# A helical minibinder against a bacterial mobilisation domain

The surface this binder covered was a long, largely helical face of a bacterial mobilisation domain-containing protein from an Actinomycetota bacterium. Leucines, isoleucines and phenylalanines ran along it, flanked by charged and polar side chains.

The target sequence: MPRRRNYPVTLWLDEKELILLKDKVSKTPYLRSDYIRKCLLEKNITVIPGIRDLIIEFKRIGSNLDKISRLIVNDGGAQIILLEDFKSIKEDLKTTWAKLASVMKRI

The starting binder, 75 residues long: EEEEEEEEEEIQEEKEEIVEEIIEMFKEAAEILKELIEEAEEGDGDYGSMLKKIDAIKKYIASVLALLEKLEALL

Predicted starting complex, target first:
């Protein structure tokens, strides 16, 4: 697999510097290396507290949708007619995820 | 220059409020979904009540999509 970036750099930090870096990165949607690269290139850093919590809540809803879909299929009965409604919810969530991904690219 | 800094701060506060609102909407939807899971596990849920909960979840998700569009516009 061809790498876009082929030149590794090693940086050693003391404990205070590491804590500060982790704190600054945690307030952004970026991976650590992306954060450092944006700073190096003098790019704007987007700070949106809570963005990682939003992603966590999103994934929690997706997981629960998968769980109820499996329960209805496995235990069936009269509730199987709701499966179409849950599929509709999953499609709405998929659309919402696509928008979140678009927002994350613009950050 | 001082006015530009105040405007940027107001925009940043709006972004943060939008994210907090999205989180709250997802938490509300997740709670309703939890109720639906419990009803499905017991197998005795009222069909009309379950449909209302499904509709509520869809409305929360639609609200989240709208809030994400609003957030994107502020970027």

The binder's first helix followed the target from V47 to L71, and its second ran from Q79 toward I107. Each step mutated the working design, the strongest candidate up to then, and was judged against it. Every structure and outcome here was predicted by computation, and none was tested experimentally.

## Along the second helix

The first step combined L68M and L75I. The binder's L68 lay against target K99 and L100, and its L75 against V103, R106 and I107. Predicted affinity held steady, and neither mutation was kept. Both new side chains met the same partners as before, as might be expected of similar hydrophobic residues.

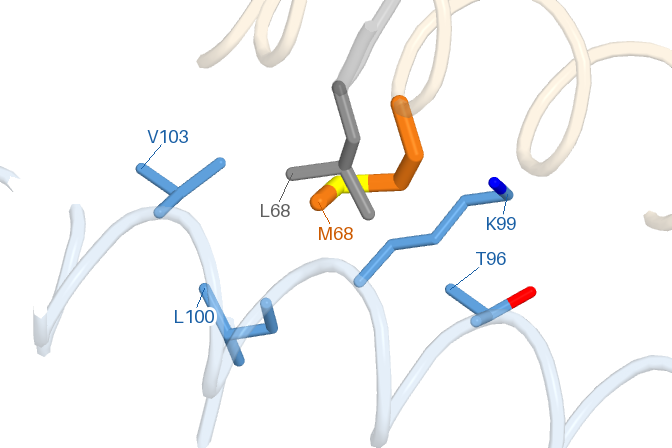
L68M beside target T96, K99, L100 and V103, with the old side chain gray, the new one orange and target residues blue. Each close-up shows one of several predicted models, with close polar atoms joined by dashes; a bond that most other predictions lack is treated as absent in the text.

Next came L65Q, at a leucine that rested on target K99. Predicted affinity rose sharply, and this became the working design. The glutamine lay against target T96 and hydrogen-bonded to both that residue and the backbone of D92. Its amide probably suited this polar patch, where leucine could offer no side-chain hydrogen bonds.

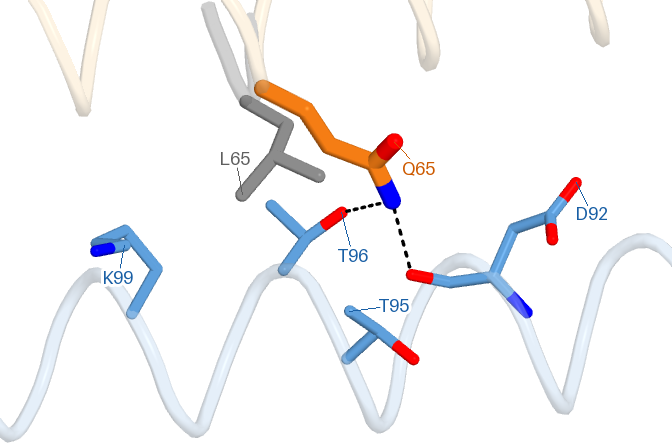
L65Q with target D92, T95, T96 and K99.

E72I replaced a glutamate that formed salt bridges with target K99 and R106, hydrogen-bonded to S102 and touched V103. The result was a better predicted binder, and the mutation was carried forward. Isoleucine gave up those polar bonds but stayed against V103 and R106. Exposed salt bridges compete with water, so nonpolar cover for the valine and the arginine's stem may have been worth more.

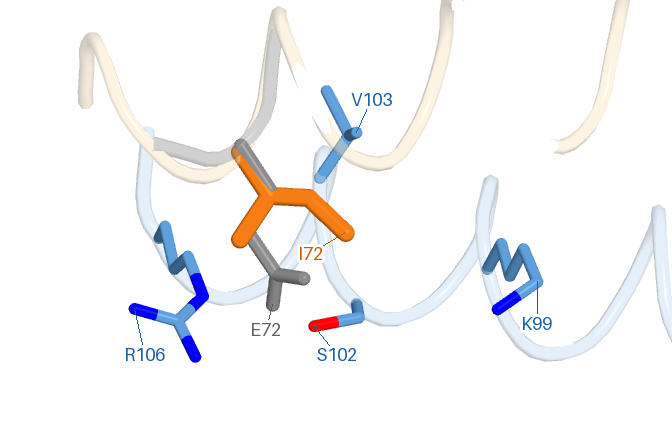
E72I with target K99, S102, V103 and R106.

## The hydrophobic face, from both helices

F26E and A30I arrived together on the first helix. The binder's F26 sat among target L54, E57, F58 and I61, while A30 grazed I61 and N64. Predicted affinity fell. The binder adopted another pose, with E26 touching target F58 and hydrogen-bonding to T96 and the W97 backbone, and I30 against L93. Putting a charge in place of the ring was a plausible cause, though the pair could not be separated.

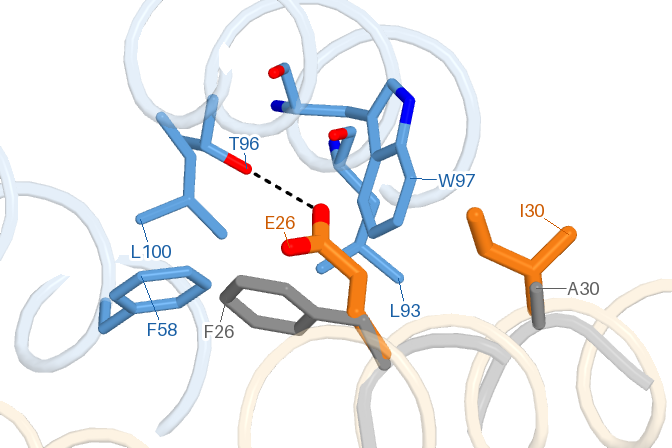
F26E and A30I with target F58, L93, T96, W97 and L100, the old binder laid onto the new pose.

L68F enlarged a leucine that by now contacted only target K99. This made a poorer predicted binder. The ring reached target L54, T96, W97 and L100, while the binder's Q65 lost touch with T95. Reaching more hydrophobic surface did not ensure a gain, and the contacts left the cause uncertain.

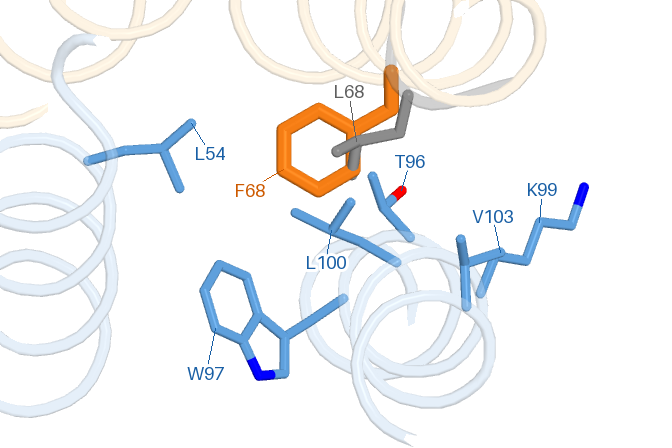
L68F with target L54, T96, W97, K99, L100 and V103.

The next step paired F26H, at the ring beside target F58 and I61, with L71A, at a binder leucine touching V103. Predicted affinity dropped. In a changed pose, H26 lay among target F58, L93, W97 and L100, hydrogen-bonding to T96 and the L93 backbone, while A71 met I107. Both mutations reduced hydrophobic bulk, and either could have been responsible.

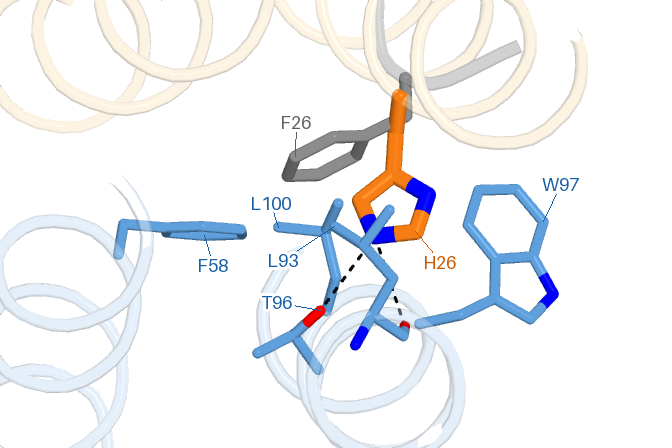
F26H with target F58, L93, T96, W97 and L100, the old binder laid onto the new pose.

## The ends and edges

L75Q altered the binder's terminal leucine, which covered target V103, R106 and I107. Predicted affinity was essentially unchanged, so leucine stayed. Glutamine traded that packing for a hydrogen bond to the V103 backbone, suggesting that this end accepted either chemistry.

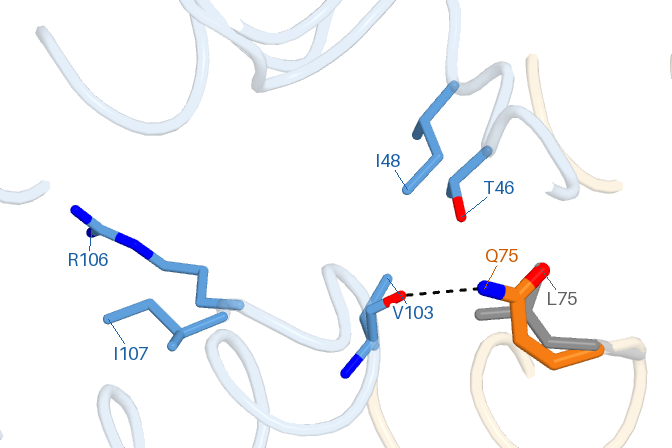
L75Q with target V103, R106 and I107.

Q12G removed a side chain that hydrogen-bonded to the backbone of target V47. The variant was neither a better nor a poorer predicted binder and was set aside. Glycine made no lasting contact, so this peripheral bond probably contributed little.

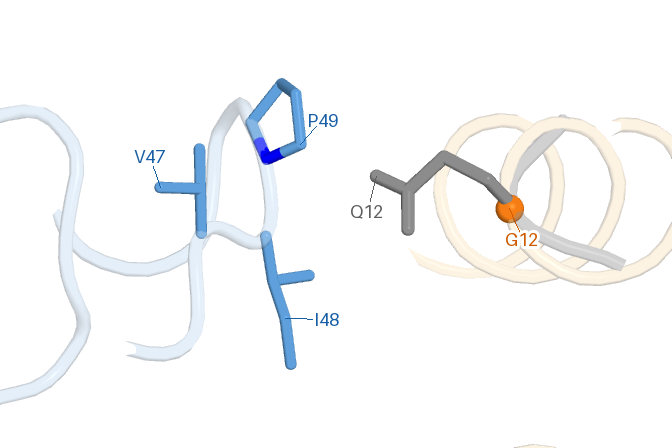
Q12G with target V47, I48 and P49.

E41D and Y47F flanked the turn between the binder's helices. E41 formed a salt bridge with target K67 and touched L71; Y47 leaned on I81 and L82. Predicted affinity stayed level, and neither was retained. The shorter aspartate lost the bridge and only brushed L71, while phenylalanine met target A78, Q79 and I81. Neither the bridge nor the hydroxyl seemed essential, unless opposing effects cancelled.

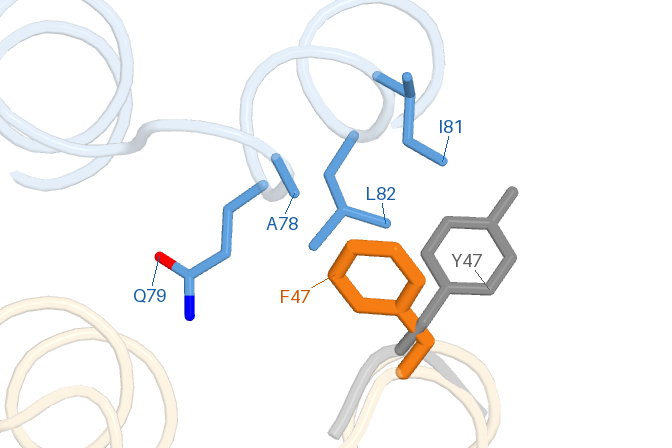
Y47F with target A78, Q79, I81 and L82.

## The middle of the interface

K27W and L33R changed a lysine lying against target E57 and a leucine nestled among target I61, N64 and L65. This was a far poorer predicted binder. No reliable placement emerged, so new contacts could not be read. A charged arginine among hydrophobic residues might have been disruptive, but so might the bulky tryptophan.

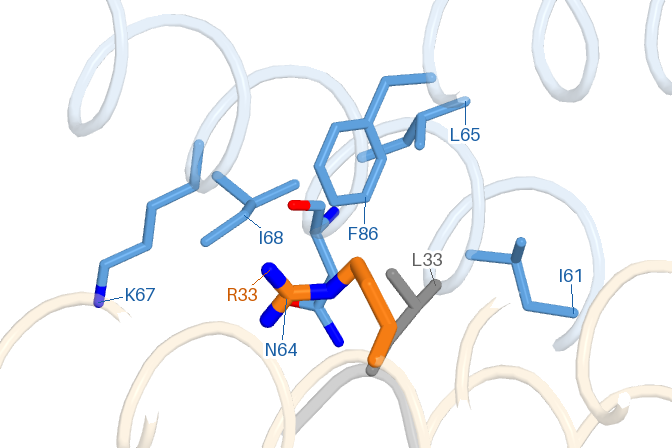
L33R with target I61, N64, L65, I68 and F86, the variant laid onto the earlier design's pose.

V64Q lengthened a binder valine that just skimmed target T96. Predicted affinity declined. Unlike its neighbour Q65, this glutamine found no steady partner, so the amide may have cost some packing and returned nothing. The binder's K58 also exchanged its hydrogen bond to target S88 for a salt bridge with D85.

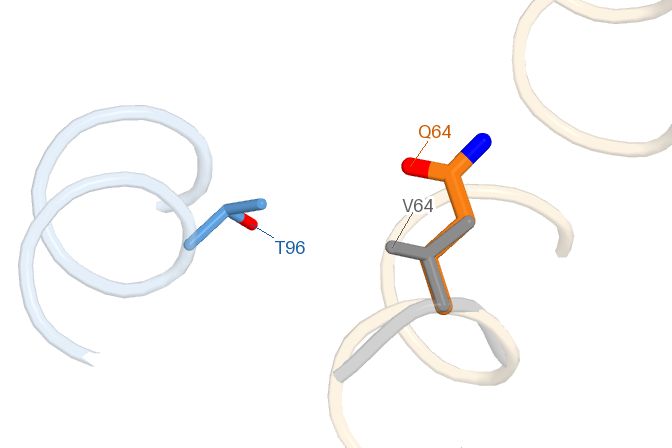
V64Q beside target T96.

With L51Q, the binder gave up a leucine resting on target L82. Predicted affinity hardly moved, and the mutation was dropped. Glutamine made only glancing contact with L82 and D85, suggesting a tolerant edge position. K58 switched partners just as it had with V64Q, so that switch alone was unlikely to explain the earlier decline.

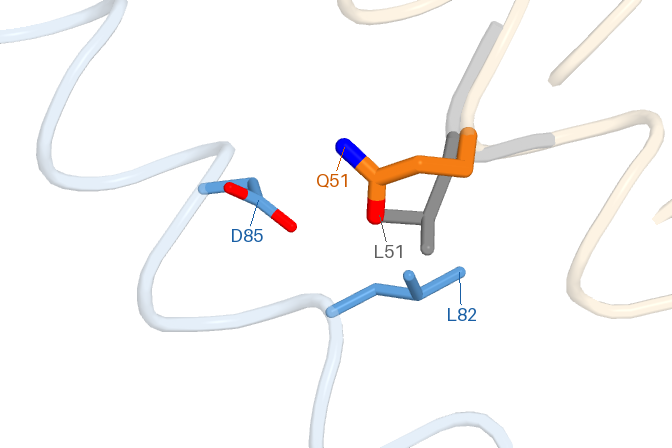
L51Q with target L82 and D85.

L68Y returned to the binder leucine beside target K99. It gave a comparable predicted binder and was not adopted. The pose changed, with tyrosine among target I51, L54, I55, F58, L100 and V103 and hydrogen-bonded to the I51 backbone. That bond might explain why it fared better than phenylalanine, though the different poses made comparison uncertain.

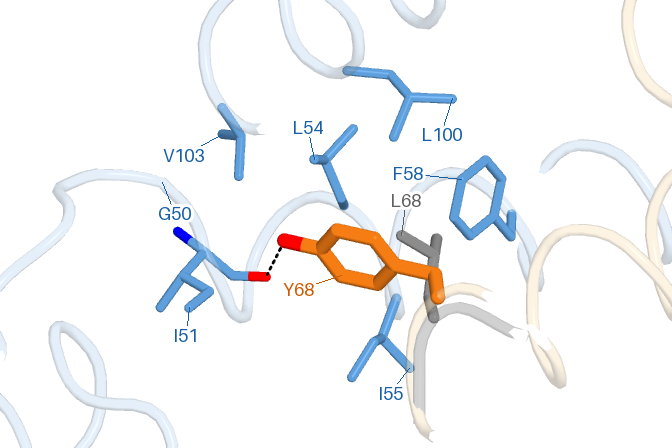
L68Y with target I51, L54, I55, F58, L100 and V103, the old binder laid onto the new pose.

## The first helix, across from target F58 to I68

L33N put a short amide in place of the leucine contacting target I61, N64 and L65. Predicted affinity neither rose nor fell appreciably, and the working design stood. The binder again shifted, with asparagine against target I89 and L93 and hydrogen-bonded to the F86 backbone. It apparently found an alternative fit with no net advantage.

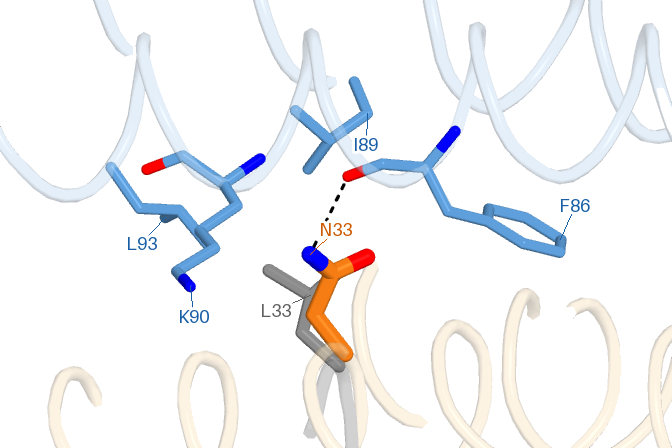
L33N with target F86, I89 and L93, the old binder laid onto the new pose.

E1S and L33Q followed, changing a terminal glutamate with no stable target contact and that same leucine beside target I61, N64 and L65. Predicted affinity rose, and both entered the working design. S1 remained free of the target. Q33 lay against target I61, N64 and I68, hydrogen-bonding to N64 and the I61 backbone, and the binder's L36 now reached I68 too. Longer than asparagine and uncharged unlike arginine, glutamine may have combined packing with polar bonding, but its effect was never isolated from E1S.

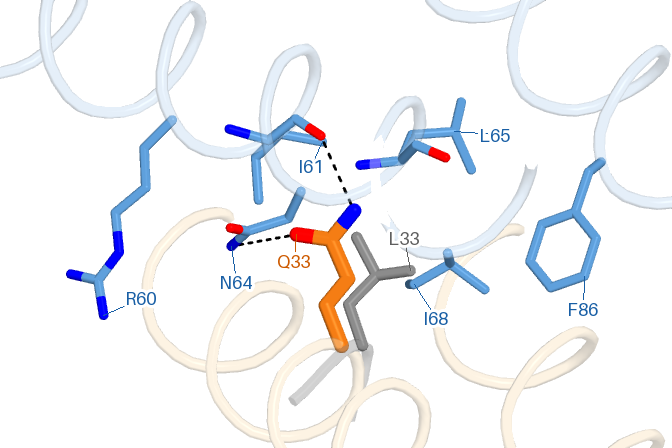
L33Q with target R60, I61, N64, L65, I68 and F86.

A30S added a hydroxyl to a binder alanine now touching target R60. There was no real change in predicted affinity, so alanine remained. Serine hydrogen-bonded to target N64, a gain perhaps offset by the cost of shedding water.

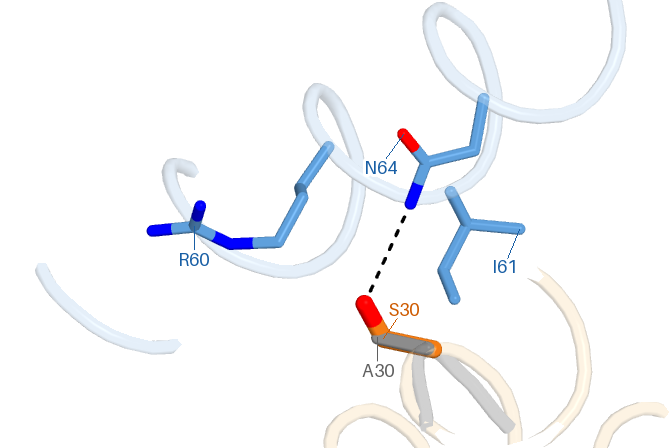
A30S with target R60, I61 and N64.

F26D, made alone, replaced the ring seated among target L54, E57, F58 and I61. Predicted affinity fell steeply. The binder moved to another pose, where aspartate touched only target W97. All three replacements of F26 had come with a changed pose and a loss, and this one isolated the position. The large nonpolar ring most likely anchored the first helix.

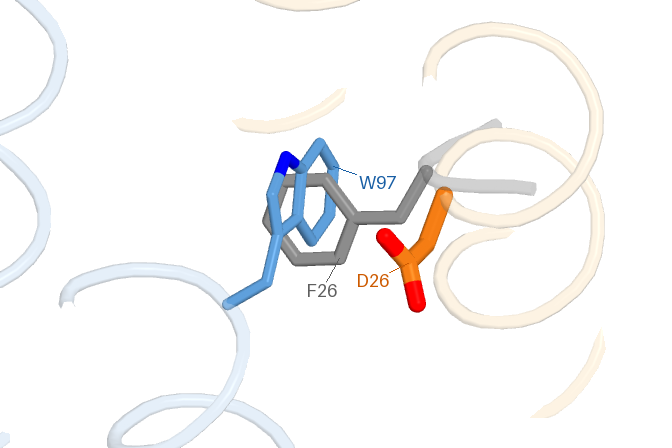
F26D with target W97, the old binder laid onto the new pose.

A30V enlarged the alanine next to target R60. This yielded an equivalent predicted binder and was not kept. Valine touched target I61 as well as R60, suggesting room for a small side chain but little reward for filling it.

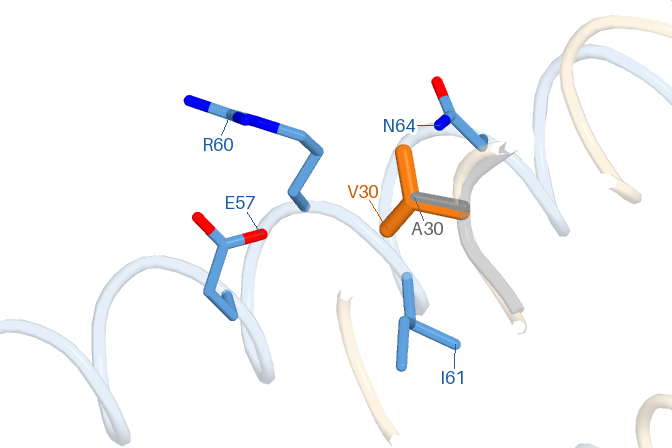
A30V with target E57, R60, I61 and N64.

## The whole interface

The best design carried E1S, L33Q, L65Q and E72I. It was a far better predicted binder than the start, with a confidently modelled interface.

Its sequence: SEEEEEEEEEIQEEKEEIVEEIIEMFKEAAEIQKELIEEAEEGDGDYGSMLKKIDAIKKYIASVQALLEKLIALL

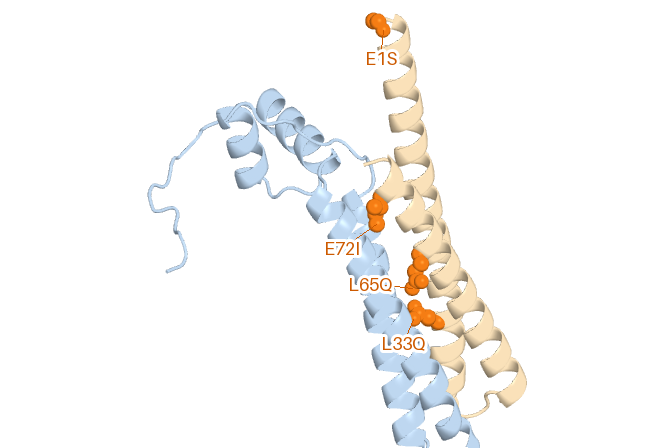
The final complex, with the target pale blue, the binder pale orange and side chains that differ from the start as orange spheres.

The predictions favored a hydrophobic anchor with neutral amides placed where they could find partners. On the binder's first helix, that meant phenylalanine at 26 against target L54, F58 and I61. Glutamine at 33, bonded to target N64 and the I61 backbone, fitted well, although it was tested only alongside E1S. On the second helix, the predictions favored glutamine at 65 for target T96 and the D92 backbone, and isoleucine over glutamate at 72, against target V103 and R106.

The binder's V19, I23, I37, I54, I57 and I61 supplied further nonpolar contact, but were never varied. Binder positions 12, 30, 41, 47, 51 and 75 tolerated some substitutions without a predicted gain, and nothing tried at 68 surpassed leucine.

The predictions argued against an acidic residue at binder position 26, glutamine at 64, phenylalanine at 68, and the pairs F26H with L71A and K27W with L33R. An extra hydrogen bond or hydrophobic contact was not enough by itself: the favored designs matched local chemistry while preserving the pose around F26.